Target, bacterial peptide deformylase: MTIHRIRLLGDPVLRMRSEPVTNHRSPAVRLVGTDMKETLQDLKARHGIGRGLSAPQIGAPMRMIYVEIDEPWLLLNPEIIDVGVEDFLVWDSCFSFPDFMVQVQRAYHIRVNYLDTRGEEQQVDAEGPLAELLQHEIDHLDGVLIVDRPAGLDPFCLREEWNKHYGDVGLYGEPTPRHEPLASTPI

Starting design, a 66-residue minibinder: SENLLRLLRKVLAKYQRDDEAAKASGEPDEENLAKVKKYGFDTVEEYIAYLKSLVAKYEAAIKRAQ

The two are predicted to dock like this:
């Protein structure tokens, strides 16, 4: 059980394509899953916020993400298999570069396939903030960071300036029908 | 990209300016120390060194793309 120093922007591991999990029972899956949970819980305690973490962010280039809004949720080999017709703009942040926010465009509705820790195939429909979170964490598995997906007129903001000017407005824009495809074409 | 490099330079300049002011006054930079400890650094100086190396990396990458 190890709390990791989060890998920061500039670390090559954040740019790797993570490898599929082929054995859900492997010691590596158990170890990395436990380390992600403990690291996220430590980051949440230190920052006061945070909902998810990817395996590359703790130096493990494996296709695993960990989400904890209310309950622990470990996803192996998560893949977006359907994308709804609406997008929204989101001011997003990442533990890997905590001094600034990036405005990104996300699909408002997605469907995700994944393998659970028992090795069983699962499917989830996500919308809004959960859809944004899953798109964010799945991007990490492909070496894609929010700094690669800026959207809007002025999409980079220092966190302190964002809090000052946008803190009362909120992170999430209203969903609207897509005029242009997202940067990565869904299905 | 050039917009990200500009932002990283602004972040670096902020920490450098605050660090210089703290050294000049003899008062510790408690706010920035608390921030960088959240990020996993022991000191503001370590974080500044990281930011310098990151800026240099993006400067080199942009120069190669030109």
């Amino acid at each position: 059980m190890t709390i990791h120093r989060i890998r920061l922007l500039g670390d090559p591991v954040l740019r790797m394509r993570s490898e599929p999990v082929t054995n859900h029972r492997s010691p590596a899956v158990r170890l990395v899953g436990t380390d992600m949970k403990e690291t996220l819980q430590d980051l949440k305690a230190r920052h006061g916020i945070g909902r998810g973490l990817s395996a590359p962010q703790i130096g493990a280039p494996m296709r695993m993400i960990y989400v904890e809004i209310d309950e622990p949720w470990l996803l192996l080999n998560p893949e977006i298999i359907d994308v709804g017709v609406e997008d929204f703009l989101v001011w997003d942040s990442c533990f890997s570069f905590p001094d600034f926010m990036v405005q990104v465009q996300r699909a408002y509705h997605i469907r995700v396939n994944y393998l659970d820790t028992r090795g069983e195939e699962q499917q989830v429909d996500a919308e809004g903030p959960l859809a944004e979170l899953l798109q964010h964490e799945i991007d990490h598995l492909d070496g894609v960071l929010i700094v690669d997906r800026p959207a809007g007129l002025d999409p980079f903001c220092l966190r302190e300036e964002w809090n000052k000017h946008y803190g009362d407005v909120g992170l999430y824009g209203e969903p609207t029908p897509r005029h242009e495809p997202l940067a990565s074409t869904p299905i | 990209s050039e917009n990200l490099l500009r932002l990283l330079r602004k972040v670096l300049a902020k920490y450098q300016r605050d660090d210089e002011a703290a050294k000049a006054s003899g008062e510790p930079d408690e706010e920035n120390l608390a921030k960088v400890k959240k990020y996993g650094f022991d000191t503001v100086e370590e974080y500044i060194a990281y930011l310098k190396s990151l800026v240099a990396k993006y400067e080199a990458a942009i120069k190669r793309a030109q």

The site on the target combined nonpolar and charged surfaces. Binder helix 1 lay against a hydrophobic patch formed by target Phe100, Val147, Phe156 and Leu158, helix 2 met target Arg46 and His47, and helix 3 covered the loop carrying target Leu8, Leu9 and Gly10. Tyrosines from all three helices converged on target Asp99, in another loop. All structures and changes in binding described here were computed, and none was checked by experiment. Residues belong to the binder unless assigned to the target, and each mutant was compared with the parent, the best design up to that point.

The mutant p.Val11Ile + p.Tyr50Phe + p.Lys57Gln was expected to bind about as well as the starting design, which remained the parent. In helix 1, Ile11 kept valine's contact with target Asp99 and also reached target Phe100 and Leu158. In helix 3, Phe50 still rested on target Leu8, but the hydrogen bonds from Tyr50 and Lys57 to the backbone of target Leu9 and Gly10 were lost. Gains and losses may have cancelled.

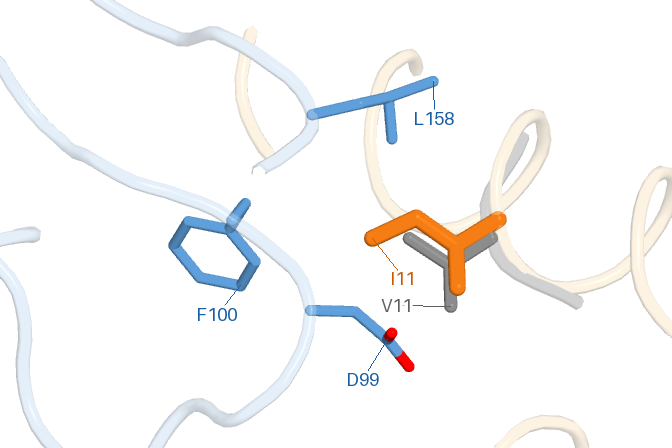
Close-up of p.Val11Ile, with the old side chain in gray, the new one in orange, and target Asp99, Phe100 and Leu158 in blue. Throughout, dashed lines are the polar contacts of just the one model drawn; the text follows the consensus of the predictions, so the two can differ.

With p.Lys14Phe + p.Tyr15Ile + p.Tyr47His, predicted stability was essentially unchanged, and the parent was kept. Phe14 gained packing against target Leu158, whereas Ile15 gave up tyrosine's hydrogen bond and packing with target Asp99. His47 retained only the hydrogen bond to that aspartate, and Glu46 formed a salt bridge with target Arg5.

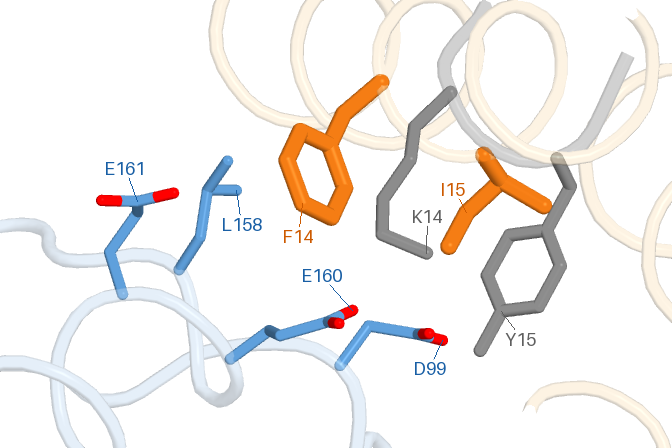
Mutations p.Lys14Phe + p.Tyr15Ile with target Asp99, Leu158, Glu160 and Glu161.

The helix 2 mutation p.Tyr39Arg was predicted to stabilize the complex and was carried forward. Tyr39 had packed against target His47, Pro98 and Asp99 and hydrogen-bonded to the aspartate. Arg39 stayed against target Pro98 and formed a salt bridge with target Asp99, suggesting that this carboxylate was better served by a positive charge than by another hydroxyl. Lys10 and Val11 also settled against target Leu158.

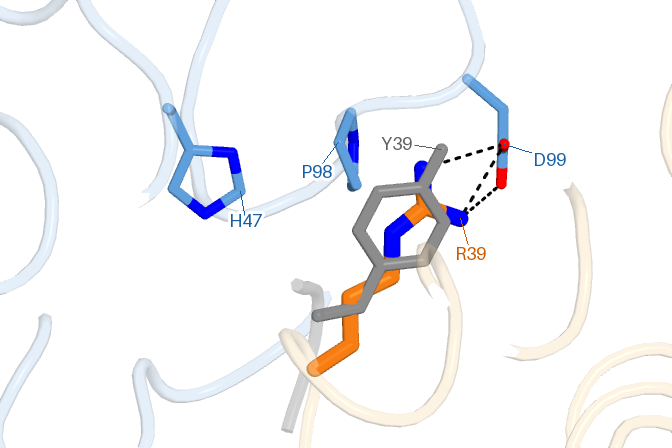
Mutation p.Tyr39Arg with target His47, Pro98 and Asp99.

The combination p.Leu8Val + p.Gly40Gln + p.Lys57Tyr was expected to give a much weaker binder and was discarded. Position 8 only grazed the target before and after. Gln40 added hydrogen bonds to the backbone of target His4 and Ile6, while Tyr57 lost lysine's bond to target Gly10. These contacts did not explain so large a decline, although replacing a flexible glycine might have strained the binder's loop.

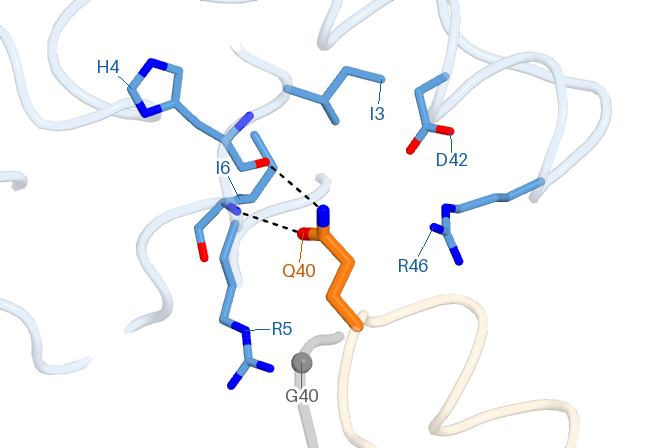
Mutation p.Gly40Gln with nearby target residues, including His4, Arg5 and Ile6.

For p.Leu7Ile + p.Arg39Tyr + p.Tyr50Trp, predicted binding was comparable to that of the parent, which stayed in place. Ile7 extended the contacts of position 7 from target Phe100 and Phe156 to target Cys157 and Leu158. Trp50 lay on target Leu8 without tyrosine's hydrogen bond. Because restoring Tyr39 removed the favorable salt bridge, one or both of the other mutations may have compensated.

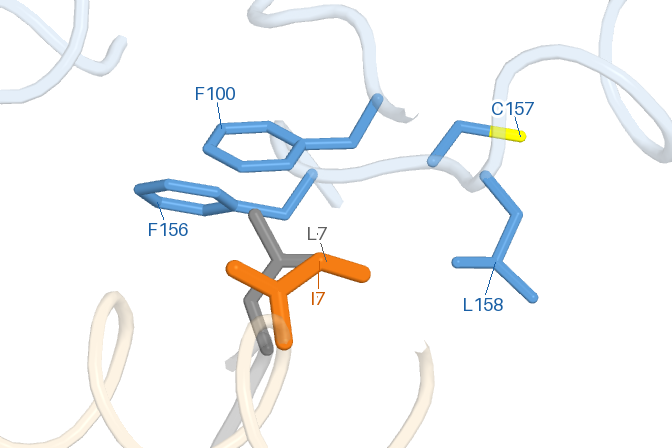
Mutation p.Leu7Ile with target Phe100, Phe156, Cys157 and Leu158.

Together, p.Lys10Leu + p.Arg39Asp + p.Leu54Tyr were predicted to destabilize the complex severely and were not retained. The mutant could not be placed reliably on the target, so its contacts were unknown. An aspartate at position 39 would plausibly repel target Asp99, but disturbing Lys10 on target Leu158 or Leu54 on target Leu9 could also have contributed.

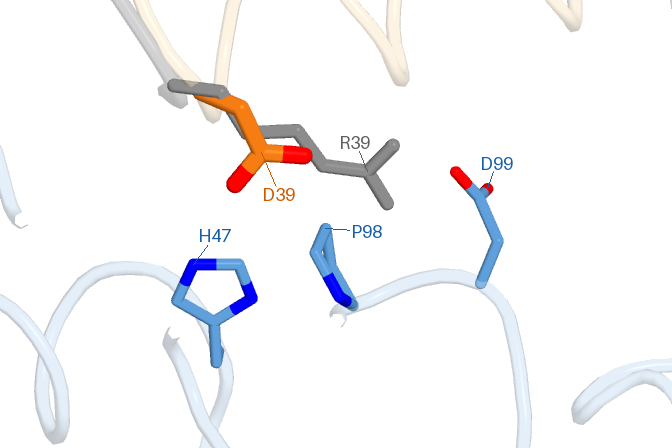
Mutation p.Arg39Asp with target His47, Pro98 and Asp99.

The p.Lys38Asp mutant was expected to be a stronger binder and became the parent. In helix 2, Lys38 had touched target His47 and hydrogen-bonded to the backbone of target Arg46. Asp38 instead formed a salt bridge with that arginine and a hydrogen bond to the histidine. The charge reversal probably suited this basic corner of the site.

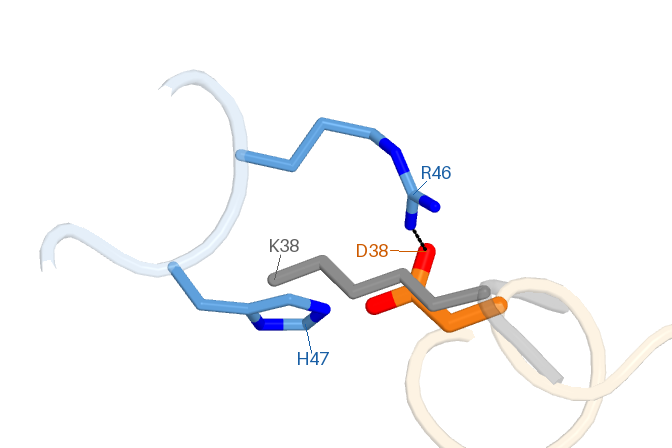
Mutation p.Lys38Asp with target Arg46 and His47.

In helix 1, p.Leu7Lys was predicted to destabilize the complex greatly and was rejected. Lys7 still touched target Phe156 and gained a hydrogen bond to its backbone, but lost leucine's packing against target Phe100. The new bond presumably could not repay the cost of drawing a charged group out of water and onto a hydrophobic patch.

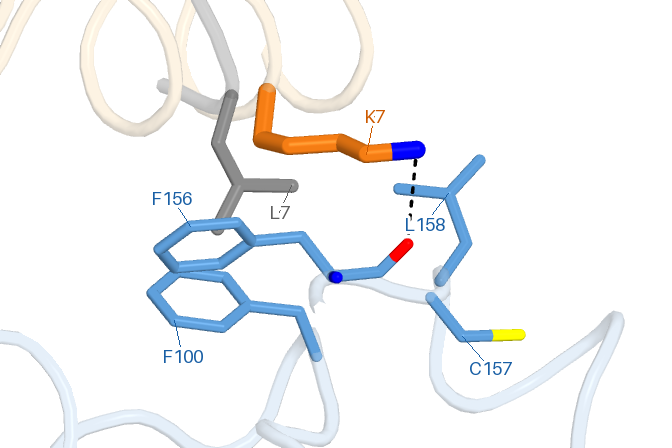
Mutation p.Leu7Lys with target Phe100, Phe156, Cys157 and Leu158.

The helix 3 mutant p.Leu54Met was expected to be a weaker binder, so Leu54 stayed. Methionine preserved the contact with target Leu9 and reached target Gly10, but Lys57 lost its hydrogen bond to the backbone of that glycine. The longer, more flexible side chain may have crowded its neighbor.

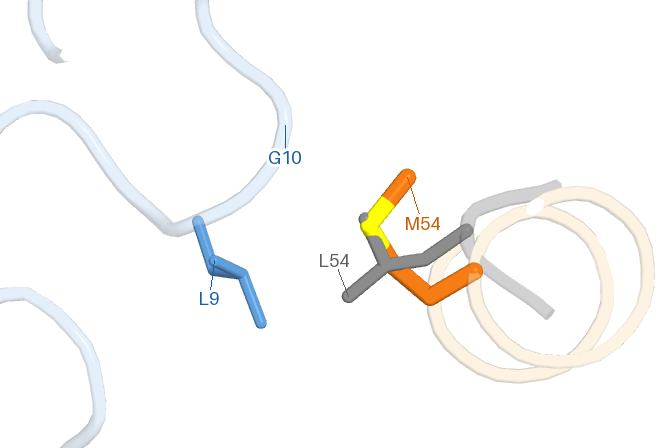
Mutation p.Leu54Met with target Leu9 and Gly10.

Introducing p.Tyr50Leu caused a large predicted loss of stability, and the parent was retained. Tyr50 had both covered target Leu8 and hydrogen-bonded to the backbone of target Leu9, whereas Leu50 merely brushed target Leu8. Earlier mutants with Phe50 or Trp50 had lacked the hydrogen bond without a net penalty, which pointed to ring packing as the more important feature, although both carried other mutations.

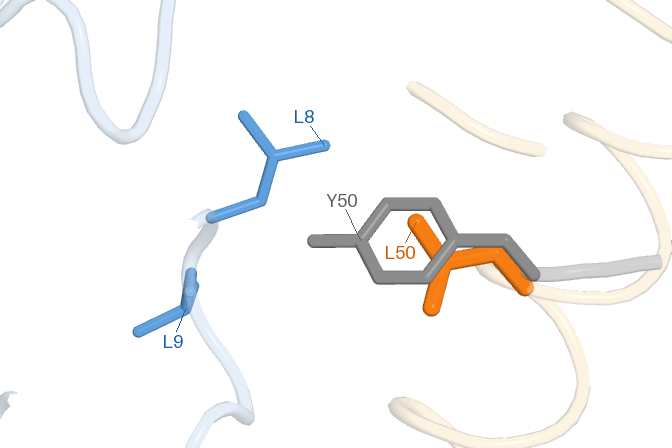
Mutation p.Tyr50Leu with target Leu8 and Leu9.

The mutation p.Glu31Asn made no appreciable difference to predicted binding and was not adopted. Glu31, in helix 2, had lain near the like-charged target Glu160 in the starting design but had no persistent contact in the parent. Asn31 scarcely reached that glutamate, and there was probably little repulsion to relieve.

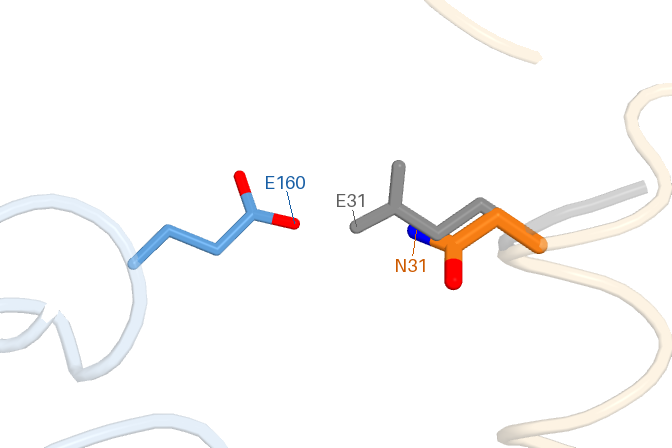
Mutation p.Glu31Asn with target Glu160.

The p.Leu7Phe mutant was expected to bind much like the parent and did not replace it. The ring kept leucine's contacts with target Phe100 and Phe156 and added target Cys157 and Leu158, while binder Leu4 and Leu8 came against target Phe100. Broader hydrophobic contact here thus brought no predicted advantage.

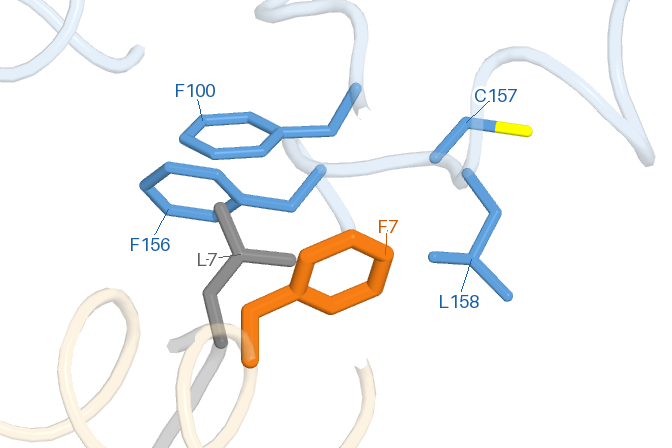
Mutation p.Leu7Phe with target Phe100, Phe156, Cys157 and Leu158.

The combination p.Asn3Leu + p.Leu7Ala + p.Glu30Pro was predicted to stabilize the complex, and this mutant became the parent. Leu3 replaced a polar amide against target Phe156, plausibly a better match for the aromatic ring. The smaller Ala7 retained target Phe156 but no longer reached target Phe100. Position 30 had no lasting target contact as either residue, so any effect of proline in helix 2 was probably indirect. The gain could not be assigned to any one mutation.

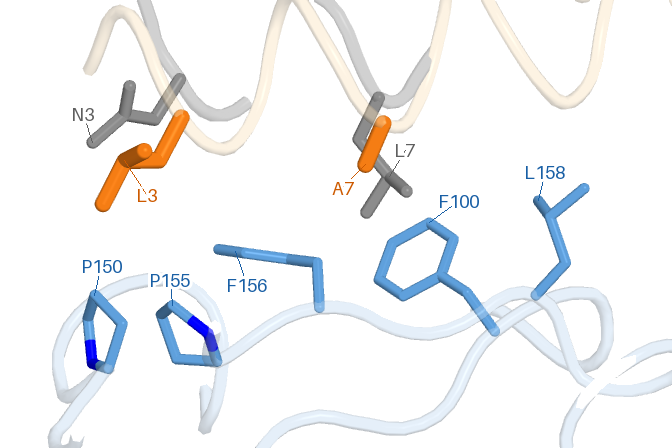
Mutations p.Asn3Leu + p.Leu7Ala with target Phe100, Pro150, Pro155, Phe156 and Leu158.

With p.Leu4Trp + p.Lys10Ile + p.Arg39Phe, the design was expected to be a far weaker binder and was set aside. Trp4 added target Leu9 to leucine's contacts with target Phe100, Val147 and Phe156, while Ile10 largely withdrew from target Leu158. Phe39 lay against target Pro98 and Asp99 but offered the carboxylate neither arginine's charge nor tyrosine's hydroxyl. That loss was a likely contributor, though the bulk of tryptophan could also have mattered.

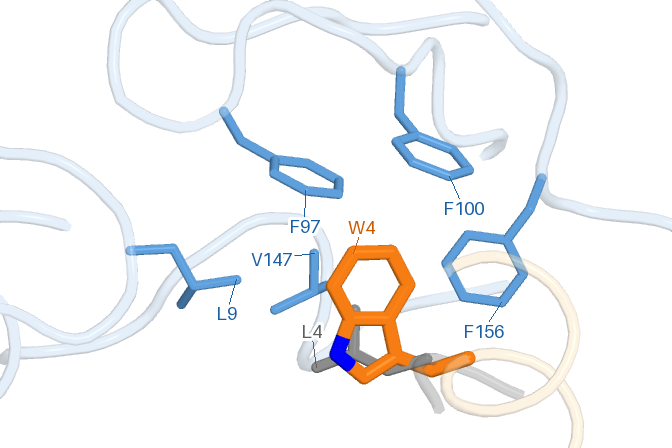
Mutation p.Leu4Trp with target Leu9, Phe97, Phe100, Val147 and Phe156.

On its own, p.Tyr15Asn was predicted to destabilize the complex, so Tyr15 was kept. The tyrosine had extended from helix 1 to pack against target Asp99 and hydrogen-bond to it. Asparagine, though polar, was apparently too short to maintain any contact with the target.

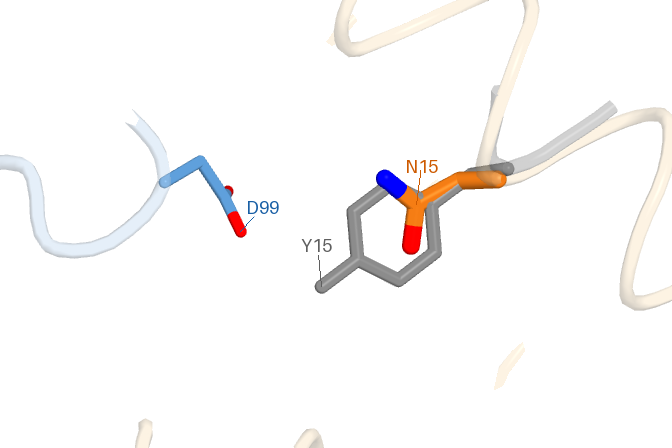
Mutation p.Tyr15Asn with target Asp99.

The p.Tyr50Ile mutant was expected to be a much weaker binder and was dropped. Ile50 lost both the packing against target Leu8 and the hydrogen bond to target Leu9. As with leucine, hydrophobicity without the reach of an aromatic ring seemed insufficient.

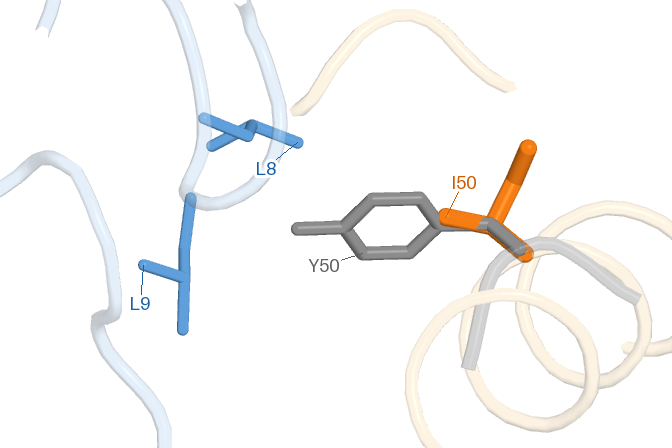
Mutation p.Tyr50Ile with target Leu8 and Leu9.

For p.Val11Glu + p.Phe41Ile + p.Leu54Glu, the prediction was a sharply destabilized complex, and the parent stood. No dependable binding arrangement emerged. Judging from the parent, Glu11 would have brought a negative charge beside target Asp99, Glu54 would have placed one against nonpolar target Leu9, and Ile41 would have removed a ring from target Leu8. Any of these could have been responsible.

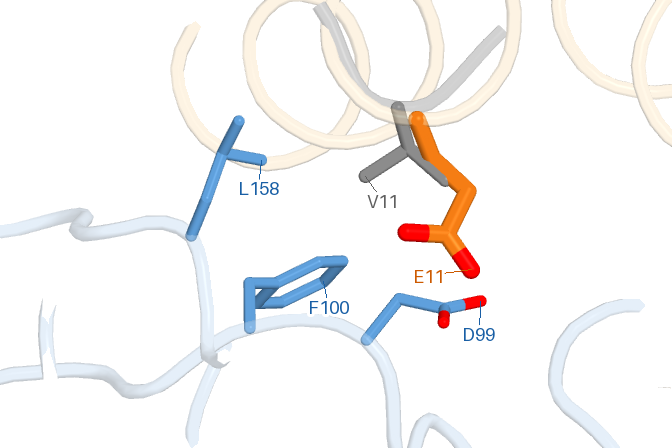
Mutation p.Val11Glu, laid onto the parent's pose, with target Asp99, Phe100 and Leu158.

The loop mutation p.Phe41Tyr left predicted stability about the same and was not carried forward. Phe41 had packed against target Leu8, whereas Tyr41 only skimmed it, suggesting that this contact could loosen at little cost.

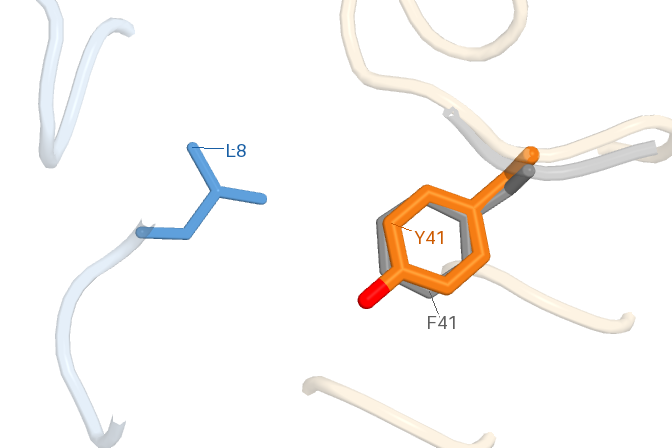
Mutation p.Phe41Tyr with target Leu8.

The best design overall carried p.Asn3Leu + p.Leu7Ala + p.Glu30Pro + p.Lys38Asp + p.Tyr39Arg. Its interface was modelled with confidence, and it was expected to be a far stronger binder than the starting design.

Final design: SELLLRALRKVLAKYQRDDEAAKASGEPDPENLAKVKDRGFDTVEEYIAYLKSLVAKYEAAIKRAQ

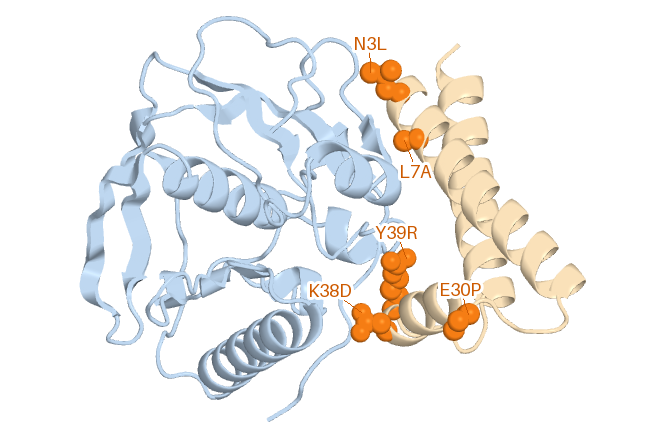
The whole final complex, with the target in pale blue, the binder in pale orange and side chains that differ from the start as orange spheres.

Overall, the predictions favored complementary charges on helix 2, with Asp38 facing target Arg46 and His47, and Arg39 facing target Asp99, which also accepted hydrogen bonds from Tyr15 and Tyr47. On helix 1 they favored nonpolar side chains at positions 3, 4, 7 and 11 over the patch of target Phe100, Val147, Phe156 and Leu158, with size appearing to matter little at position 7. On helix 3 they favored an aromatic residue at position 50 against target Leu8 and leucine at position 54 against target Leu9. They disfavored lysine at position 7, asparagine at 15, branched aliphatic residues at 50 and methionine at 54. Less certainly, because the evidence came from combined mutations, they argued against acidic residues at positions 11, 39 and 54, a purely nonpolar ring at 39 and replacement of Gly40.